# Nanobody substitutions against a Big-1 domain-containing protein

The target was a Big-1 domain-containing protein from Caldilineaceae.

Target sequence: MVTIEVVGRDGRGITGADVQISWSNWTHSTGRTDRNGRVSWNVSGGAGTVYVEGSKVYDGSIWDTVRVHAG

Starting nanobody, numbered sequentially along the chain: QVQLVESGGGLVQAGGSLRLSCAASGRTSSIFMIGWFRQAPGKERESVAAILWRYGDTHYADSVKGRFTISRDNSKNTVYLQMNSLKPEDTAVYYCAATLPTGGGTGGAFHYWGQGTQVTVSS

The predicted pose of the binder on its target:
Amino acid sequence: MVTIEVVGRDGRGITGADVQISWSNWTHSTGRTDRNGRVSWNVSGGAGTVYVEGSKVYDGSIWDTVRVHAG
Amino acid sequence: QVQLVESGGGLVQAGGSLRLSCAASGRTSSIFMIGWFRQAPGKERESVAAILWRYGDTHYADSVKGRFTISRDNSKNTVYLQMNSLKPEDTAVYYCAATLPTGGGTGGAFHYWGQGTQVTVSS
């Protein structure tokens, strides 16, 4: 399971943020963060790129939980 | 929903170049990724290259890396496949295909397909 946690500048989770992951195996994951700023998928993980509200915020290895800043 | 039309196929000598175009129409703002696939006679269809519609990130099959380049014209709903250093084994019908966002969850299926364009590379 992979979880993306989206946080603001104050470190608080951002609710309802659109999160997309483009995986290196040509698959993708999409969802919106919950009230704690988290969204999860039942996937193993791997190399990929994370986009929050249309902006690239992370590129690299994505395993378990990755915390990203919305800007 | 989304319609895709390939063009630019033809006959070319080994070592030559060819550029394929994939024109998208319909609900193109909904596209997540456009991919090029190919199928030679008697073989299974295989992935060639893909580009993220909005983000521009690309994927390539190992067999074409360094020779083929996928790109998008931001002013047009068109994706290109520039094929350089062509080999006879690149001979196939080339298809473009599109996948939409899953609307939640994980996916990778390409839902919309063009009719295909023939590429023939002679020795």
């Amino acid at each position: 399971m992979v979880t993306i946690e989206v946080v603001g500048r104050d470190g608080r989770g951002i609710t309802g943020a659109d999160v997309q992951i483009s995986w290196s195996n040509w698959t993708h994951s999409t969802g919106r963060t919950d009230r704690n700023g988290r969204v999860s998928w039942n996937v193993s993980g791997g190399a990929g790129t994370v986009y929050v509200e249309g902006s690239k915020v992370y590129d690299g290895s994505i395993w378990d939980t990755v915390r990203v800043h919305a800007g | 929903q989304v319609q895709l039309v390939e063009s630019g196929g033809g006959l070319v000598q080994a070592g030559g170049s060819l550029r394929l175009s994939c024109a998208a129409s319909g609900r193109t703002s909904s596209i997540f990724m456009i991919g090029w696939f190919r199928q030679a006679p008697g073989k299974e269809r295989e992935s060639v290259a893909a580009i993220l519609w909005r983000y521009g990130d690309t994927h390539y099959a190992d067999s074409v890396k360094g020779r083929f380049t996928i790109s998008r014209d931001n002013s047009k709903n068109t994706v290109y496949l520039q094929m350089n250093s062509l080999k006879p084994e690149d001979t196939a019908v080339y298809y473009c295909a599109a996948t939409l966002p899953t609307g939640g969850g994980t996916g990778g299926a390409f839902h919309y397909w063009g009719q295909g364009t023939q590429v023939t590379v002679s020795s």

All structures and binding outcomes here were computational predictions, and none was measured.

## Trial 1: F32Y and F110V

F32Y with F110V was disfavored by the calculation, and the starting design remained the reference. In CDR1, F32 had rested against target H28, while F110 in CDR3 had no steady contact. The variant could not be placed reliably, so neither the added hydroxyl nor the smaller valine could be singled out.

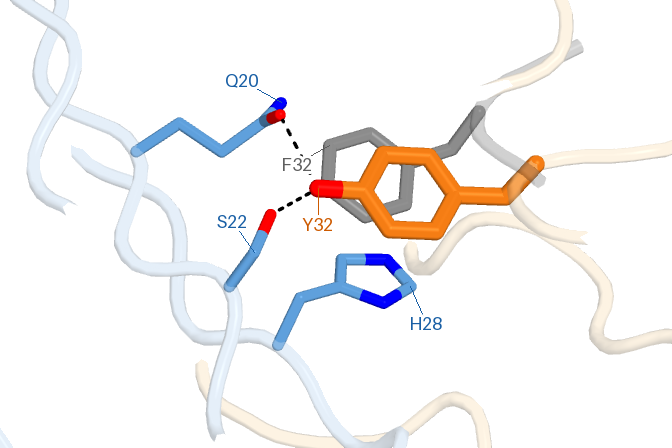
F32Y near target Q20, S22 and H28, with the old side chain gray, the new one orange and target residues blue. These views use one predicted model apiece and draw its polar contacts as dashes; a bond that most other predictions lack is treated as absent in the text.

## Trial 2: T106I and G107A

Predicted affinity fell with T106I and G107A, and the binding pose became uncertain. CDR3's T106 had hydrogen-bonded to target S29 and touched V43, while G107 paired backbone to backbone with target H28. Isoleucine lacks the hydroxyl, and alanine may have crowded that close approach.

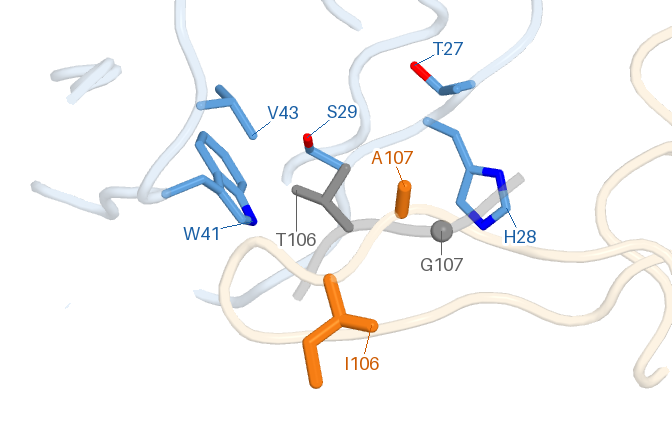
T106I and G107A beside target H28, S29 and V43.

## Trial 3: D57P and L100T

D57P with L100T was expected to hurt. D57 in CDR2 had formed a hydrogen bond with target Y51 and a salt bridge with K56, neither available to proline's side chain. L100 in CDR3 had made a backbone-mediated hydrogen bond with target H28. No dependable pose emerged.

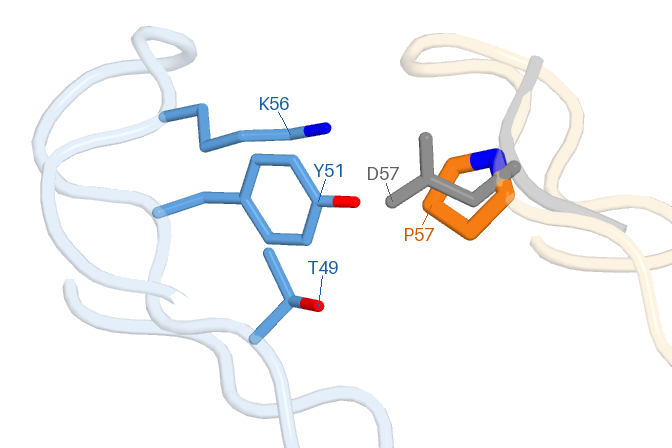
D57P, laid onto the reference pose, near target T49, Y51 and K56.

## Trial 4: D57Y and L100F

The D57Y and L100F variant was predicted to bind worse. Its position on the target was unresolved, but tyrosine could not supply aspartate's charge opposite target K56. Losing that charge could explain both this trial and the previous one, although L100 changed each time.

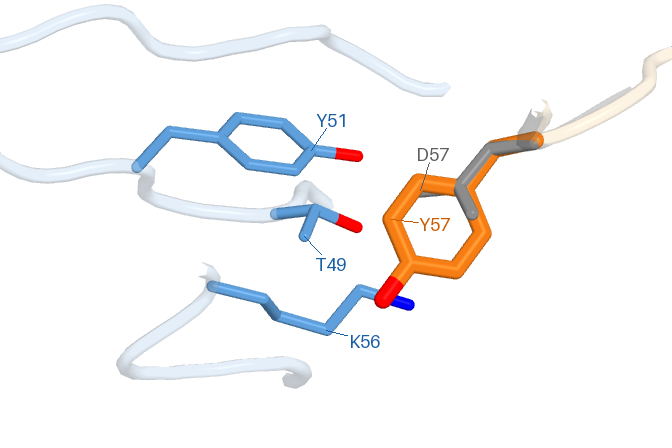
D57Y, overlaid on the reference pose, with target T49, Y51 and K56.

## Trial 5: L52R and Y55H

L52R with Y55H was inferior by the score and yielded no trustworthy complex. Both CDR2 residues had leaned on target Y51, and Y55 also contacted target G54 and hydrogen-bonded to Q20. A charged arginine and a smaller ring probably suited this aromatic patch less well.

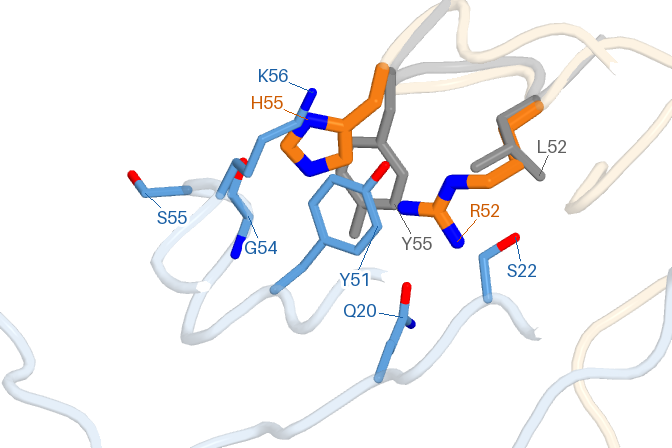
L52R and Y55H, placed on the reference pose, near target Q20, Y51, G54 and K56.

## Trial 6: A50L and G107P

The calculation disfavored A50L with G107P, leaving the pose in doubt. A50 in CDR2 had sat against target W26, where leucine may have been too bulky. Proline also lacks glycine's amide hydrogen and flexibility, which could have disrupted pairing with target H28.

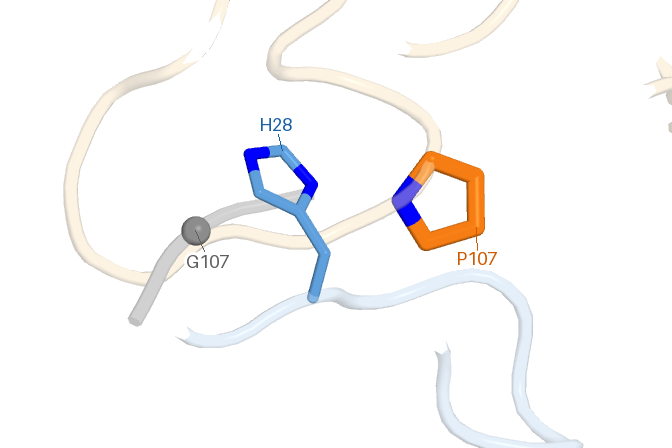
G107P, superimposed on the reference pose, beside target H28.

## Trial 7: H59F and G104H

H59F and G104H lowered predicted affinity. CDR2's H59 had touched target W26, and CDR3's G104 had made a backbone-mediated hydrogen bond with target T30. Histidine might have strained the glycine-rich loop, but without a reliable pose the cause stayed open.

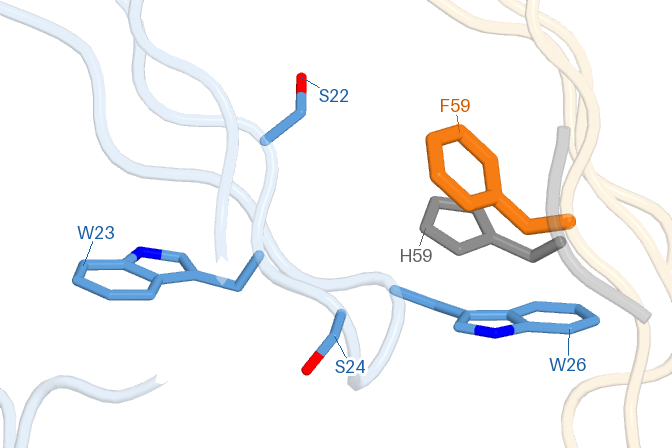
H59F near target S22, S24 and W26.

## Trial 8: P101I and G103L

P101I with G103L was strongly favored by the calculation and became the reference. Both CDR3 positions had only grazed the target. I101 now nestled against target T30, whose methyl group suits a nonpolar partner, while L103 remained peripheral.

Elsewhere, binder F32 reached target S22, and binder M33 and F110 met target W26, although G107 lost one hydrogen bond to target H28. The loop seemingly settled into a better fit, but neither substitution was tested alone.

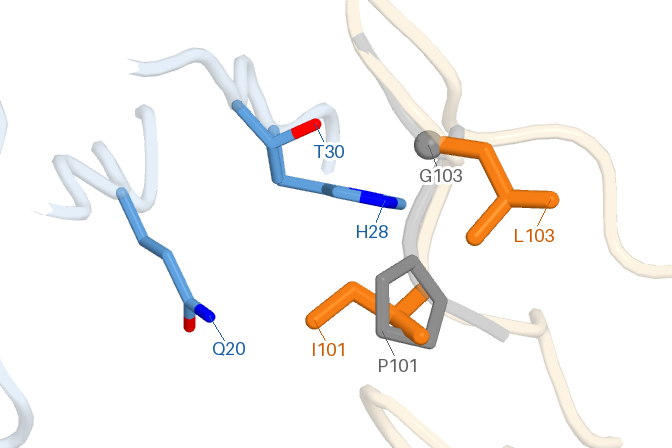
P101I and G103L with target Q20, H28 and T30.

## Trial 9: Y55H and G108N

Predicted affinity dropped sharply with Y55H and G108N. Histidine kept tyrosine's hydrogen bond to target Q20 and its contacts with Y51 and G54, but no longer lay against Q20. Position 108 in CDR3 stayed marginal. Binder H59 gained a hydrogen bond to target S22, yet I101 left target T30 and T102 lost its hold on H28, suggesting a disturbed CDR3.

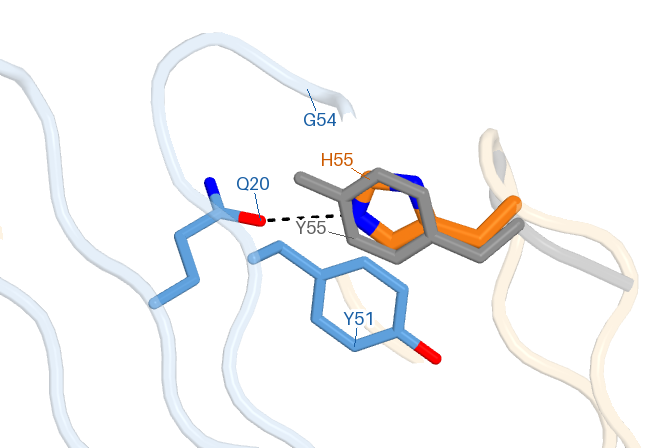
Y55H beside target Q20, Y51 and G54.

## Trial 10: T99S and L100P

T99S with L100P was predicted to bind better, and both were carried into the new reference. Position 99 still only brushed target H28. P100 lost leucine's backbone-mediated bond to that residue, and binder T102 lost its packing against target H28 and a hydrogen bond to T30. The contacts did not explain the gain, though proline may have stiffened CDR3 in a useful shape.

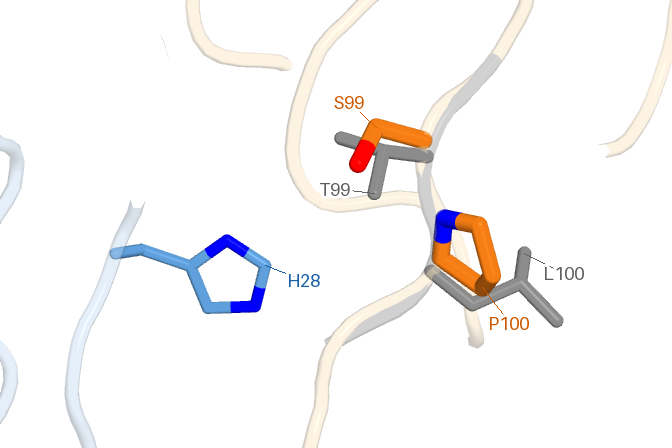
T99S and L100P near target H28.

## Trial 11: F32Y and Y55F

F32Y with Y55F was inferior by the score. Y32 kept phenylalanine's contact with target H28 but lost S22, as did binder L52. F55 retained its packing but had no hydroxyl for the bond to target Q20. These losses apparently outweighed a recovered hydrogen bond between binder G107 and target H28.

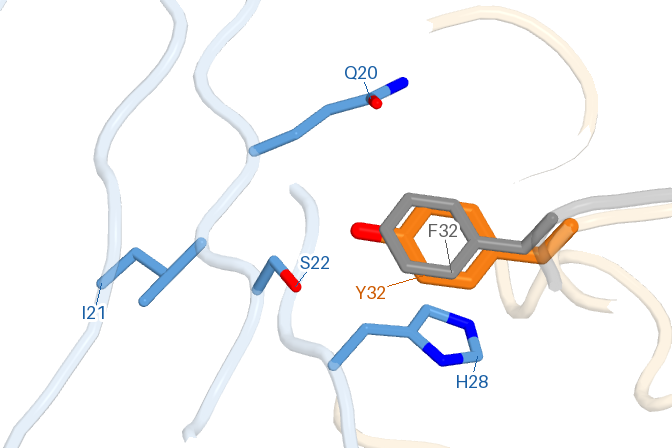
F32Y with target Q20, S22 and H28.

## Trial 12: F32D and G104R

F32D and G104R were expected to hurt badly, and no credible pose was found. Aspartate replaced the ring lying against target S22 and H28 with a small charged group. Arginine added bulk where glycine had approached target T30. Either could have been responsible.

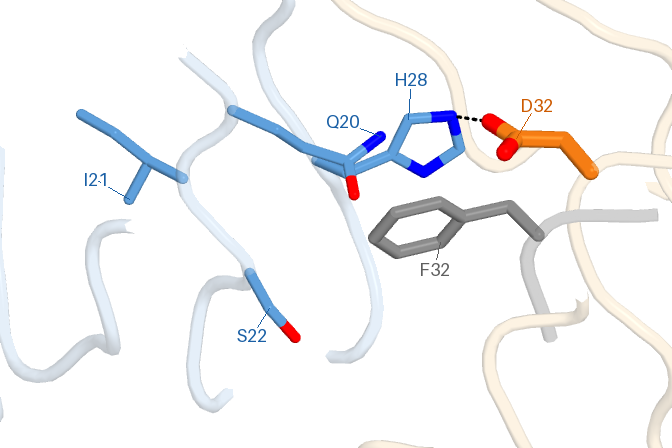
F32D near target Q20, S22 and H28.

## Trial 13: F32Y and I101P

The calculation heavily disfavored F32Y with I101P. Y32 touched target Q20 and H28 and hydrogen-bonded to S22, but restoring proline removed isoleucine's contact with target T30. Binder T102 regained packing against target H28 while losing its backbone-mediated bond to T30, and binder F37 and L52 lost target W26 and S22, respectively. This hinted that I101 mattered, without isolating it.

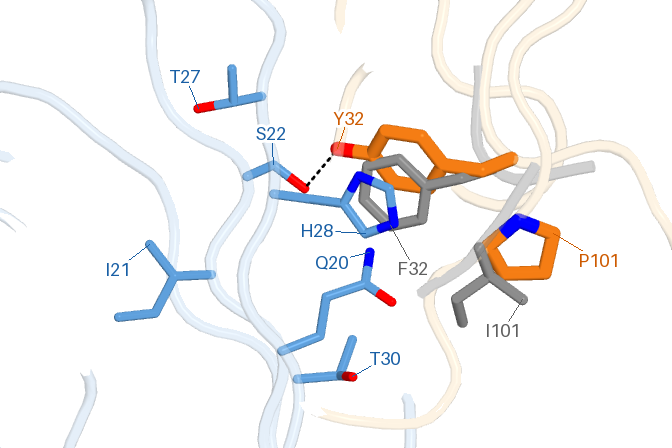
F32Y and I101P beside target Q20, S22, H28 and T30.

## Trial 14: R54E and Y55W

The R54E and Y55W variant was predicted to bind far worse. Binder R54 in CDR2 had only skimmed target G54, and glutamate made no lasting contact. Tryptophan covered target Q20, Y51 and G54, trading the hydrogen bond to Q20 for one to the G54 backbone. That trade or the charge reversal may have been costly.

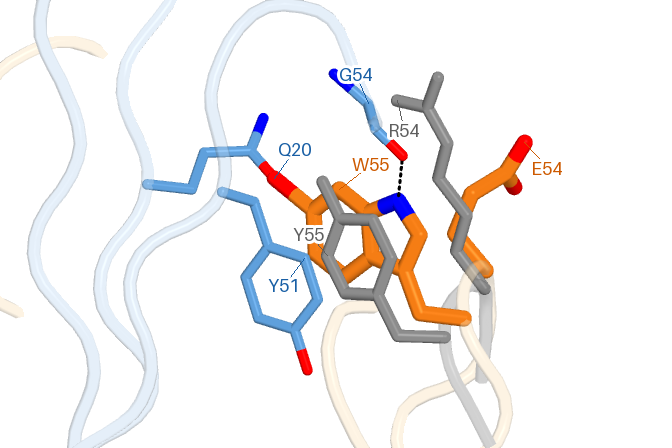
R54E and Y55W with target Q20, Y51 and G54.

## Trial 15: Y55F and D57N

With Y55F and D57N, predicted affinity fell steeply. F55 again lost the hydrogen bond to target Q20. N57 kept the bond to target Y51 but, being neutral, lost the salt bridge with K56. Binder T102 regained a hydrogen bond to target T30, yet preserving the CDR2 shapes without their polar chemistry seemed insufficient.

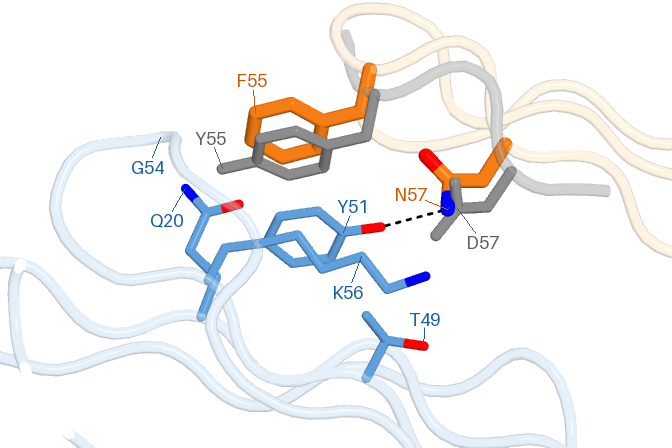
Y55F and D57N near target Q20, Y51, G54 and K56.

## Trial 16: S99D and I101L

S99D with I101L was strongly disfavored by the calculation. D99 gained a hydrogen bond to target H28, but L101 only skirted target Q20, H28 and T30, and binder L52 lost target S22. Isoleucine's branch near the backbone may have fitted against T30 better than leucine's shape, though the added charge could also have hurt.

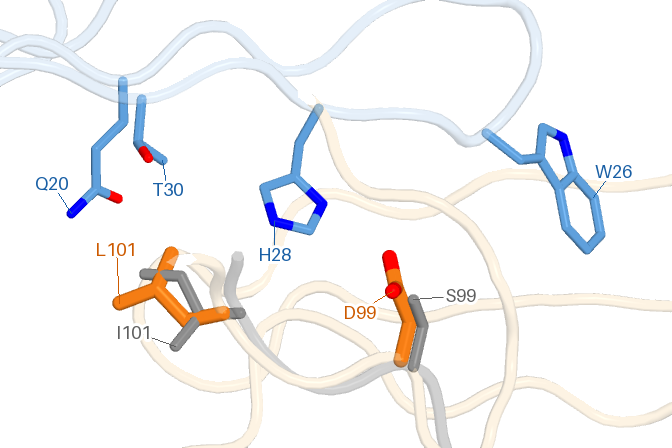
S99D and I101L beside target Q20, H28 and T30.

## What the predictions favored

The best design came from trial 10 and carried T99S, L100P, P101I and G103L. It was predicted to bind far better than the start, with a confidently modelled interface.

Final sequence: QVQLVESGGGLVQAGGSLRLSCAASGRTSSIFMIGWFRQAPGKERESVAAILWRYGDTHYADSVKGRFTISRDNSKNTVYLQMNSLKPEDTAVYYCAASPITLGGTGGAFHYWGQGTQVTVSS

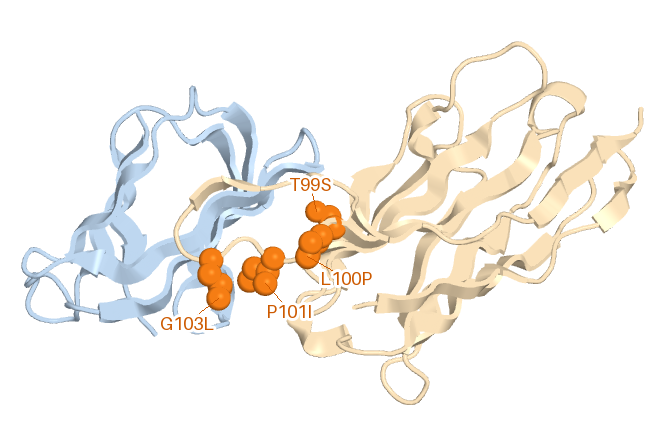
The final complex, with the target pale blue, the binder pale orange and side chains differing from the start as orange spheres.

The predictions favored a CDR3 running along the target's H28–T30 strand. Binder T102, G104, G105 and G107 made backbone-mediated hydrogen bonds there, T106 offered a hydroxyl to target S29, and I101 supplied a branched nonpolar contact with target T30, next to a rigid P100.

Target W26 was surrounded by binder M33, F37, S47, A50, H59 and F110, a largely nonpolar or aromatic group. Binder F32 covered target S22 and H28, while L52 bridged target S22 and Y51. The preferred CDR2 also presented Y55, with its ring against target Y51 and a hydrogen bond to Q20, and a negative D57 facing target K56.

Variants that enlarged G104, G107 or G108, neutralized D57, or replaced F32, Y55 or I101 were all disfavored, even when they gained a hydrogen bond. Because substitutions always came in pairs, these preferences for individual positions remained inferences.